Side-chain chemistry of a minibinder for an eL8-family protein

How does a binder cover a greasy patch set among positive charges? This site on a ribosomal protein eL8/eL30/eS12/Gadd45 domain-containing protein places leucines and a phenylalanine, which tend to avoid water, beside lysines and an arginine, which are costly to take out of it.

Target sequence: MNKQKLSNLLGLAQRAGKLISGEELVIKAIQEGKAKLVFLANDAASNLTKKVTDKGHYYEVQVSTVFSTLELSTAIGRARKVVAVVDAGFSKKMRSLME

Starting minibinder, 85 residues: MSYREFEEALRRLFSSPLDESIFRAIAAIAYEPSRRARSMLRNSSSEEDRERGRRILRNLRKAAEALERGEDQDKFIELMAKVTQ

Folding the sequences together gives this model.
Amino acid sequence: MNKQKLSNLLGLAQRAGKLISGEELVIKAIQEGKAKLVFLANDAASNLTKKVTDKGHYYEVQVSTVFSTLELSTAIGRARKVVAVVDAGFSKKMRSLME
Amino acid sequence: MSYREFEEALRRLFSSPLDESIFRAIAAIAYEPSRRARSMLRNSSSEEDRERGRRILRNLRKAAEALERGEDQDKFIELMAKVTQ
């Protein structure tokens, strides 16, 4: 896995309008089938972690915890603990970089 | 140069298939900075704006050269991420 390349791709996805962020919006995107891949900060509070992990499992959406809040916020350019990738092309490339 | 012409020119730079969604995102992100950089070089009286324009065009050129040398798509994505800074 190459975290720098993944971070660059997240930044591009954000600028292209292909990310949804924030607990409520991400959970909604998971439930609606829009979320293709979710990033959850590995230092997020336990209640957020449980909610997102449980919803990801139930709706069969991958949830990645490879980034801390700082790393995720740096990649996106704003403070975020959870984001959903809503584009199939971006999510496919991101998953390939995570292997 | 129109958006469509820019997109076509940018597409010719890829030696390997890039996912269409990612390519279109890169083109959309890079178009306005490219237009602005060209305008800054042509029309601006501010040396700061001209230097910013030159930097944007240098980063676009580096991305194109990386693709011409057969470097992977990840290096291109890295360089394009710098274009909007």

Every structure and every effect of a swap described here is computed, not measured. Each mutant is made from the best design so far, the incumbent, and compared with it. A swap is carried forward only when its mutant becomes the incumbent.

1. What does Ala25Leu do to the binder's affinity for the target? Result: It lowers predicted affinity. Ala25, on binder helix 2, rests against target Phe90. With leucine, no reliable bound arrangement emerges, so the new contacts are unknown. A reasonable inference is that the larger side chain lacks room beside the ring.

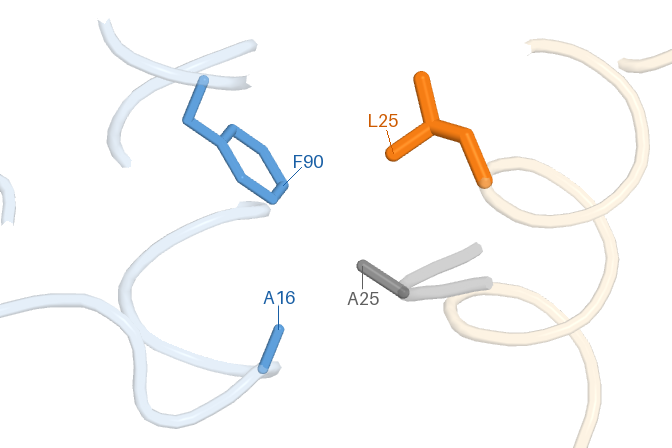
Ala25Leu laid onto the earlier design's pose near target Ala16 and Phe90, with the old side chain gray, the new one orange and target residues blue. Only one of the repeated predictions is pictured each time, with dashes for its possible hydrogen bonds; some don't hold up in repeat predictions, and the text doesn't count them.

2. With Ser21Tyr, does the binder become less sticky toward the target? Result: Yes, it is predicted to be less sticky. Ser21 on helix 2 only grazes target Asp87, Gly89 and Phe90, and the tyrosine mutant cannot be placed with confidence. An aromatic ring may be too bulky for this edge of the site.

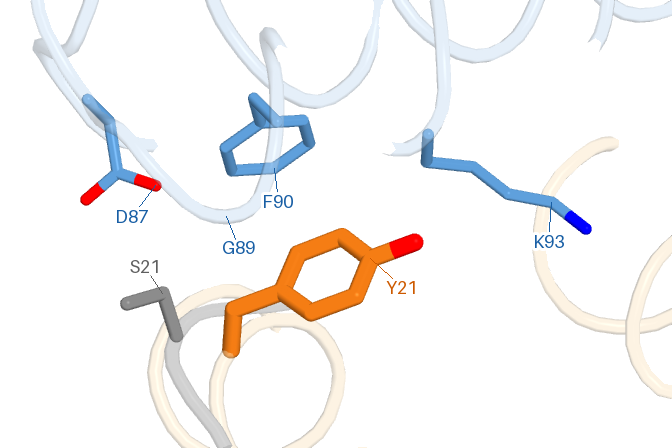
Ser21Tyr beside target Asp87, Gly89, Phe90 and Lys93.

3. How would Leu18Glu change the binder's engagement with the target? Result: It strengthens modelled engagement, and this mutant becomes the incumbent. Leu18 on helix 2 has no steady partner, whereas glutamate lies against target Lys92 and forms a salt bridge with it. The pose also shifts: binder Gln73 hydrogen-bonds to target Lys93, binder Glu78 meets target Asn8, and binder Asp19 leaves target Gly89. The gain therefore need not come from the charge pair alone.

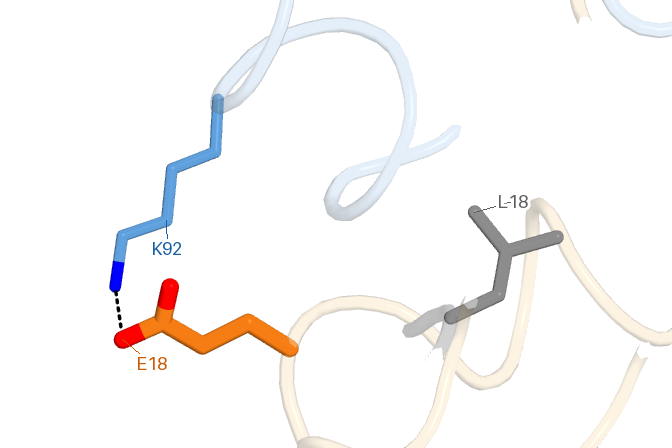
Leu18Glu near target Lys92, with the old binder laid onto the new pose.

4. What does Asp74Phe do to affinity? Result: Nothing meaningful; predicted affinity holds steady. Asp74 on helix 4 touches target Lys5 and pairs with its charge. Phenylalanine gives up that pairing but lies against target Lys5, Lys93 and Leu97. Binder Asp19 gains a salt bridge to target Lys93, while binder Glu78 leaves target Asn8. The new contacts plausibly offset the lost ones.

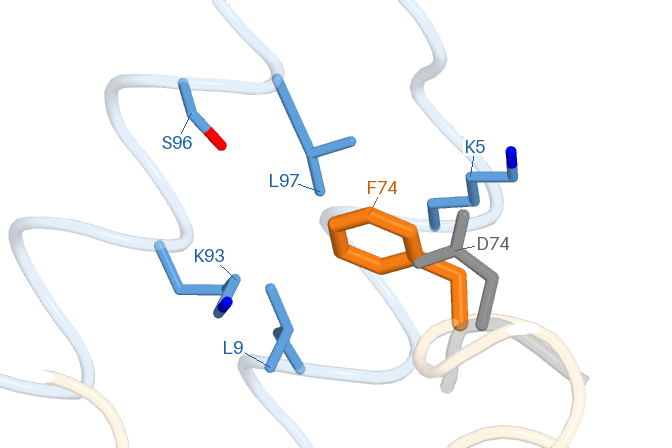
Asp74Phe among target Lys5, Leu9, Lys93, Ser96 and Leu97.

5. Does Ile77Thr make the binder less sticky? Result: Yes, weaker binding is expected. Ile77 on helix 4 fits against target Asn8, Leu9 and Leu12. Threonine no longer reaches that last leucine, although binder Asp19 gains a salt bridge to target Lys93. The smaller, more polar side chain probably covers the greasy patch less well.

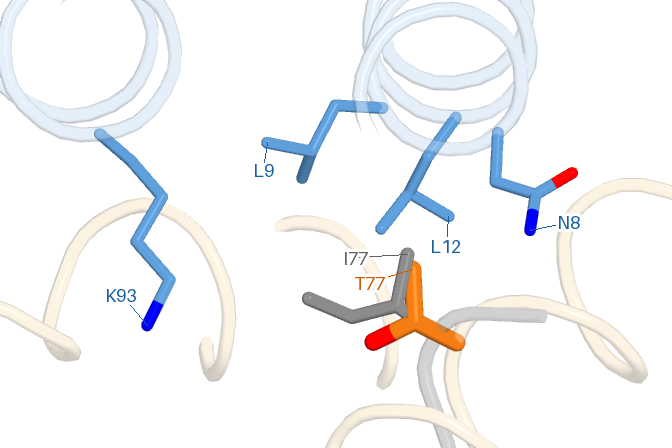
Ile77Thr with target Asn8, Leu9, Leu12 and Lys93.

6. How would Thr84Val change engagement? Result: It strengthens predicted engagement, giving a new incumbent. Thr84 on helix 4 hydrogen-bonds to target Arg15. Valine, with a methyl in place of the hydroxyl, instead nestles against target Leu12 and Arg15, suggesting that nonpolar contact is worth more here. Elsewhere, the backbone of target Gly89 gains a hydrogen bond with binder Ser21, and binder Ile22 settles against that glycine. Binder Glu78 leaves target Asn8, and binder Arg36 approaches the like charge of target Arg15.

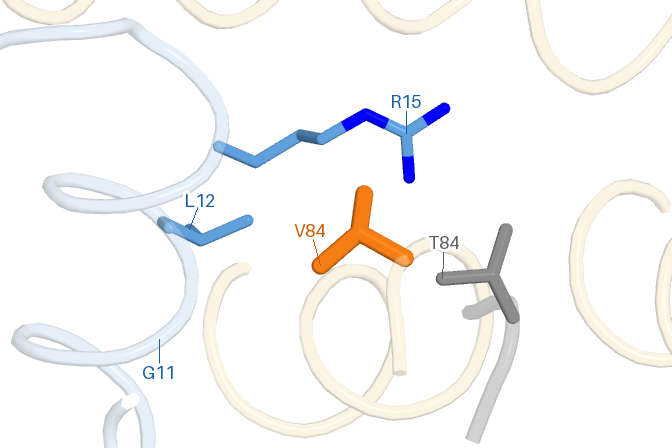
Thr84Val near target Gly11, Leu12 and Arg15, with the old binder laid onto the new pose.

7. What does Ile26Tyr do to affinity? Result: It lowers computed affinity sharply. Either side chain on helix 2 touches target Leu12. With tyrosine, however, binder Glu18 loses its packing against target Lys92, binder Ser21 loses its hydrogen bond to target Gly89, and binder Arg36 draws away from target Arg15. The large ring may disturb how the whole helix sits.

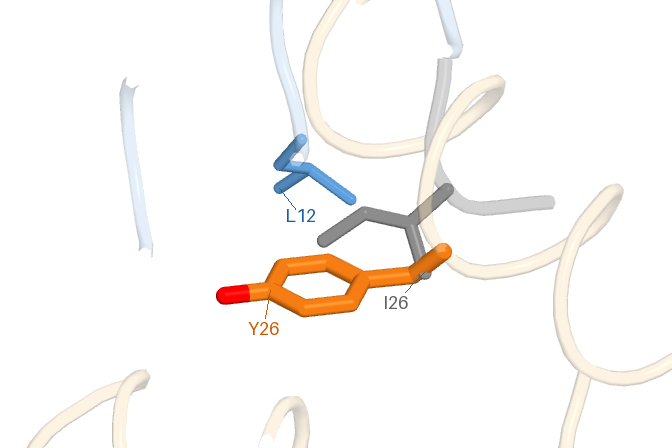
Ile26Tyr beside target Leu12.

8. With Glu18Gly, does the binder become less sticky? Result: No, it is predicted to be about equally sticky. Glycine loses the salt bridge and only brushes target Gly89 and Lys92, but the backbone of binder Pro17 now hydrogen-bonds to that lysine. This bond may compensate, or part of the earlier gain may come from removing leucine. The incumbent keeps Glu18.

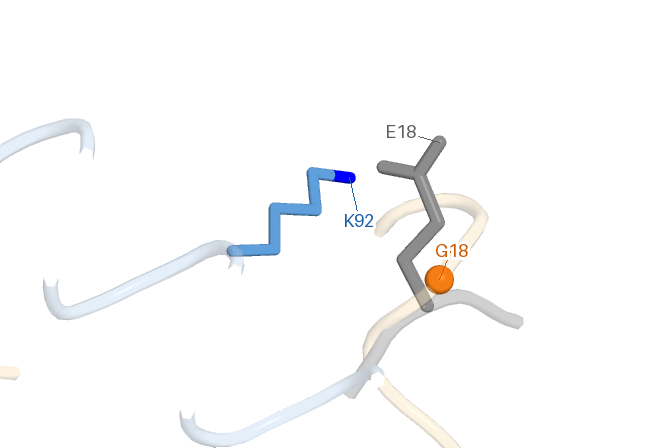
Glu18Gly beside target Lys92.

9. How would Asp74Asn change engagement? Result: It weakens modelled engagement. In this incumbent, Asp74 forms salt bridges with target Lys5 and Lys93. Asparagine, similar in shape but neutral, keeps only the packing against target Lys5. Binder Ser21 also loses its bond to target Gly89, and binder Met80 leaves target Leu12. Removing the charge seems costly without the wider packing that phenylalanine offers.

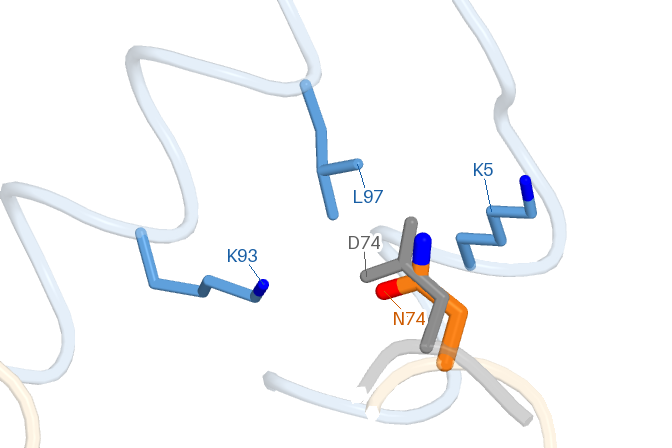
Asp74Asn with target Lys5, Lys93 and Leu97.

10. What does Asp74Glu do to affinity? Result: It lowers predicted affinity. Glutamate keeps the packing and salt bridge with target Lys5, but target Lys93 pairs with binder Asp19 instead. Since the charge is unchanged, the extra methylene presumably positions the carboxylate less well in this incumbent.

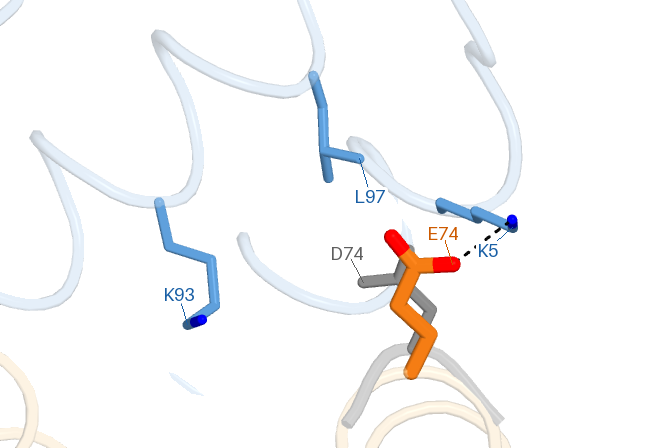
Asp74Glu with target Lys5, Lys93 and Leu97.

11. Is the Arg36Lys mutant less sticky? Result: No, its computed stickiness is about the same. Arg36 on helix 2 sits near target Arg15, positive beside positive, while lysine has no steady target contact. Ending that encounter brings no clear benefit, so any repulsion may be mild.

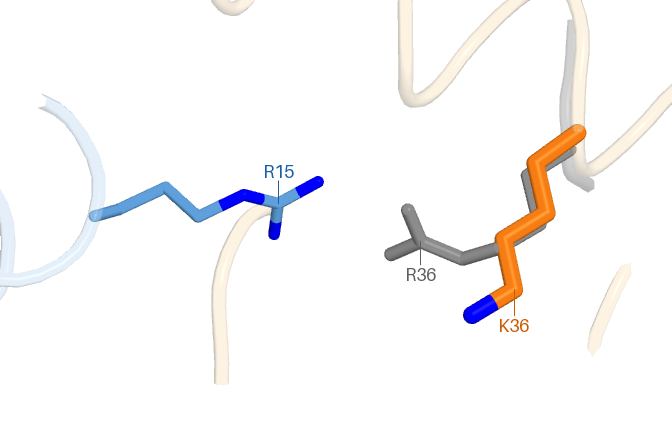
Arg36Lys near target Arg15.

12. How would Pro33Glu change engagement? Result: It greatly strengthens predicted engagement, and the mutant takes over as incumbent. Pro33 on helix 2 hardly reaches target Arg15, whereas glutamate forms a salt bridge with it. Binder Glu32 now pairs with the same arginine, and binder Arg36 is no longer close to it. Charge matching is a likely cause, though removing proline may also steady the helix, and this swap cannot separate the effects.

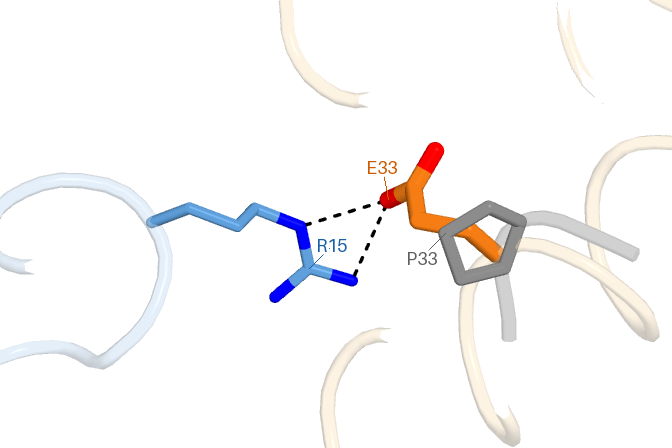
Pro33Glu near target Arg15.

13. What does Leu13Asp do to affinity? Result: It lowers expected affinity steeply. Neither side chain, on binder helix 1, makes steady contact with the target, yet binder Ile77 loses its hold on target Asn8 and Leu12. The effect appears indirect: a charge in place of leucine may unsettle the fold that supports the binding helices.

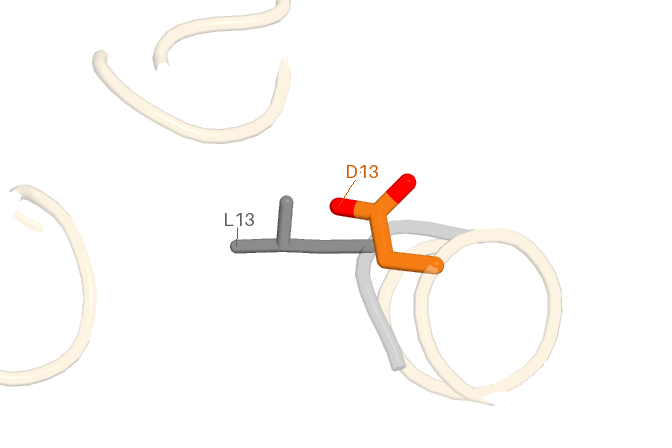
Leu13Asp, with no target residue close enough to be drawn.

14. With Ala81Leu, does the binder become less sticky? Result: No, modelled stickiness is essentially unchanged. Ala81 on helix 4 touches target Asn8, and leucine extends that contact to target Gly11. Meanwhile binder Met80 and Val84 lose contact with target Leu12, so the added bulk seems merely to move packing from one place to another.

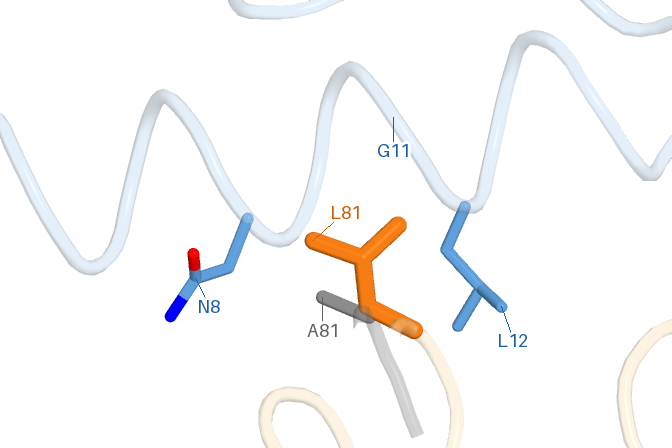
Ala81Leu with target Asn8, Gly11 and Leu12.

15. How would Ile22Trp change engagement? Result: It greatly weakens computed engagement. Ile22 on helix 2 sits against target Gly89, Phe90 and Lys93. Tryptophan retains these partners and adds target Leu9, but binder Ala25 loses contact with target Phe90. The indole may act as a wedge, touching more of the target while spoiling the neighboring fit.

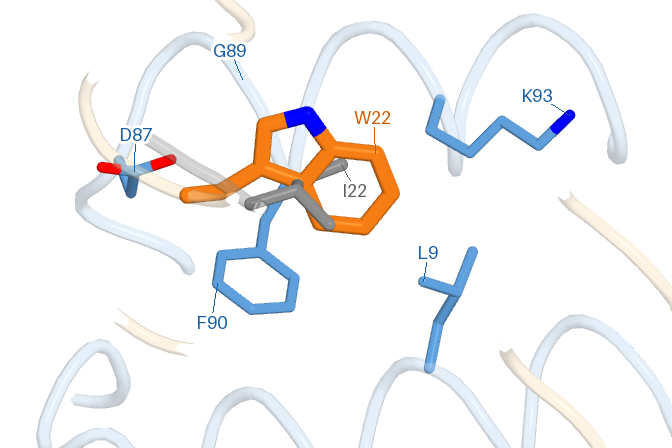
Ile22Trp among target Leu9, Asp87, Gly89, Phe90 and Lys93.

16. What does Glu78Gln do to affinity? Result: Nothing meaningful, according to the prediction. Glutamate and glutamine alike only skim target Asn8 from helix 4. With no salt bridge to the target at stake, this charge appears dispensable.

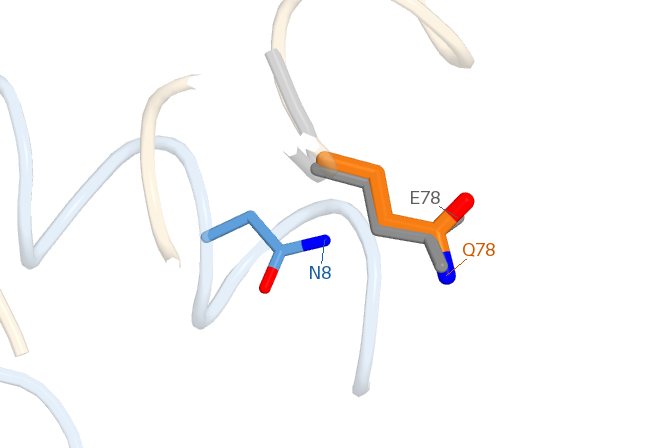
Glu78Gln near target Asn8.

17. Does Asp74Glu make the present incumbent, which carries Glu33, less sticky? Result: No, it is predicted to be about equally sticky. As before, glutamate holds target Lys5 and cedes target Lys93 to binder Asp19. Binder Ile29 also loses contact with target Ala16. The local contacts do not explain the difference from mutant 10, though the added salt bridges to target Arg15 may make the interface more forgiving.

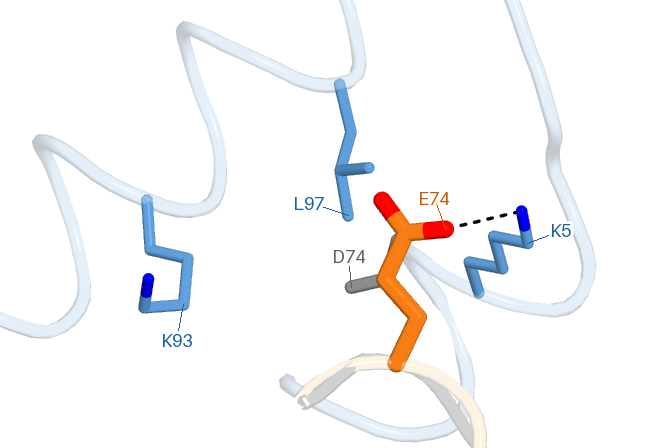
Asp74Glu beside target Lys5, Lys93 and Leu97.

18. How would Ile77Asp change engagement? Result: It weakens predicted engagement severely. Aspartate keeps contact with target Leu9 but loses target Asn8 and Leu12, while binder Gln73 settles against target Lys93. As with threonine, nonpolar coverage shrinks, and placing a charge against leucine probably adds a further cost.

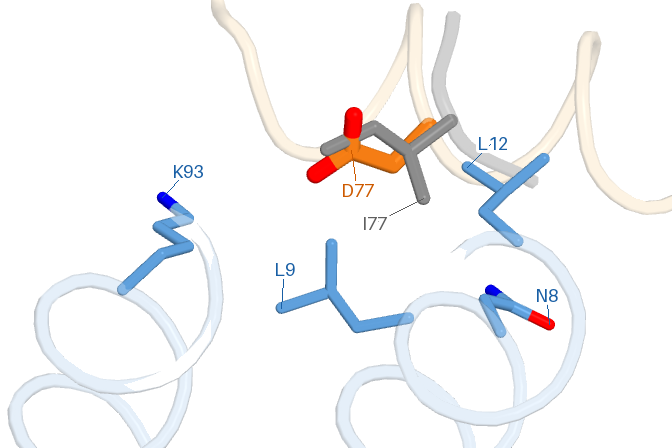
Ile77Asp with target Asn8, Leu9, Leu12 and Lys93.

19. What does Glu32Tyr do to affinity? Result: Computed affinity holds steady. Glu32 on helix 2 pairs with target Arg15, whereas tyrosine finds no lasting partner. That arginine gains a hydrogen bond to the backbone of binder Val84 and again has binder Arg36 nearby, while binder Ile29 leaves target Ala16. Binder Glu33 remains and may supply enough negative charge.

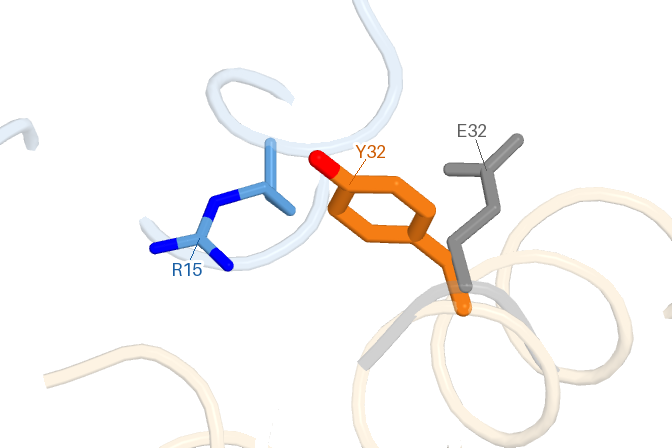
Glu32Tyr near target Arg15.

The best design overall is mutant 12, which carries Leu18Glu, Pro33Glu and Thr84Val. It has a confidently modelled interface and is predicted to bind far better than the start.

Final sequence: MSYREFEEALRRLFSSPEDESIFRAIAAIAYEESRRARSMLRNSSSEEDRERGRRILRNLRKAAEALERGEDQDKFIELMAKVVQ

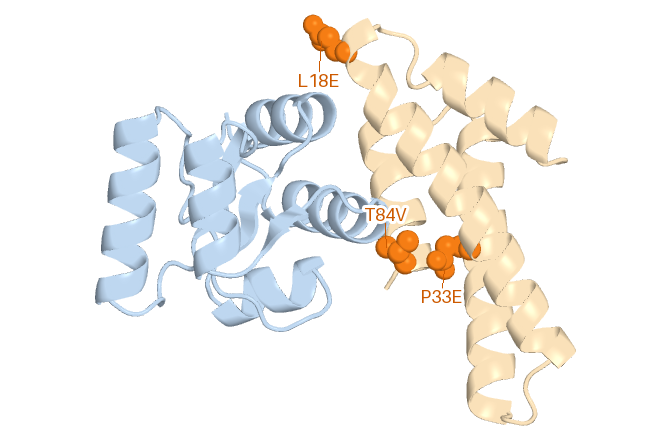
The whole final complex, with the target pale blue, the binder pale orange and side chains that differ from the start as orange spheres.

What, then, does this target want from a binder? The predictions favor moderately sized nonpolar side chains on helices 2 and 4. Binder Ile22 and the small Ala25 cover target Phe90, binder Ile77 covers target Leu9 and Leu12, and binder Ile26, Met80 and Val84 also meet target Leu12.

Around this patch, the predictions favor acids facing the target's positive charges: binder Glu33 at target Arg15, binder Asp74 between target Lys5 and Lys93, and binder Glu18 at target Lys92. Not every salt bridge appears essential, since the binder tolerates Gly18, Tyr32 and Phe74 in the designs where they are tried.

The predictions disfavor added bulk at binder positions 21, 22, 25 and 26, polar or charged replacements for Ile77, and an acid in place of Leu13, even though it lies away from the target. At binder position 74, asparagine is unfavorable and glutamate at best matches aspartate.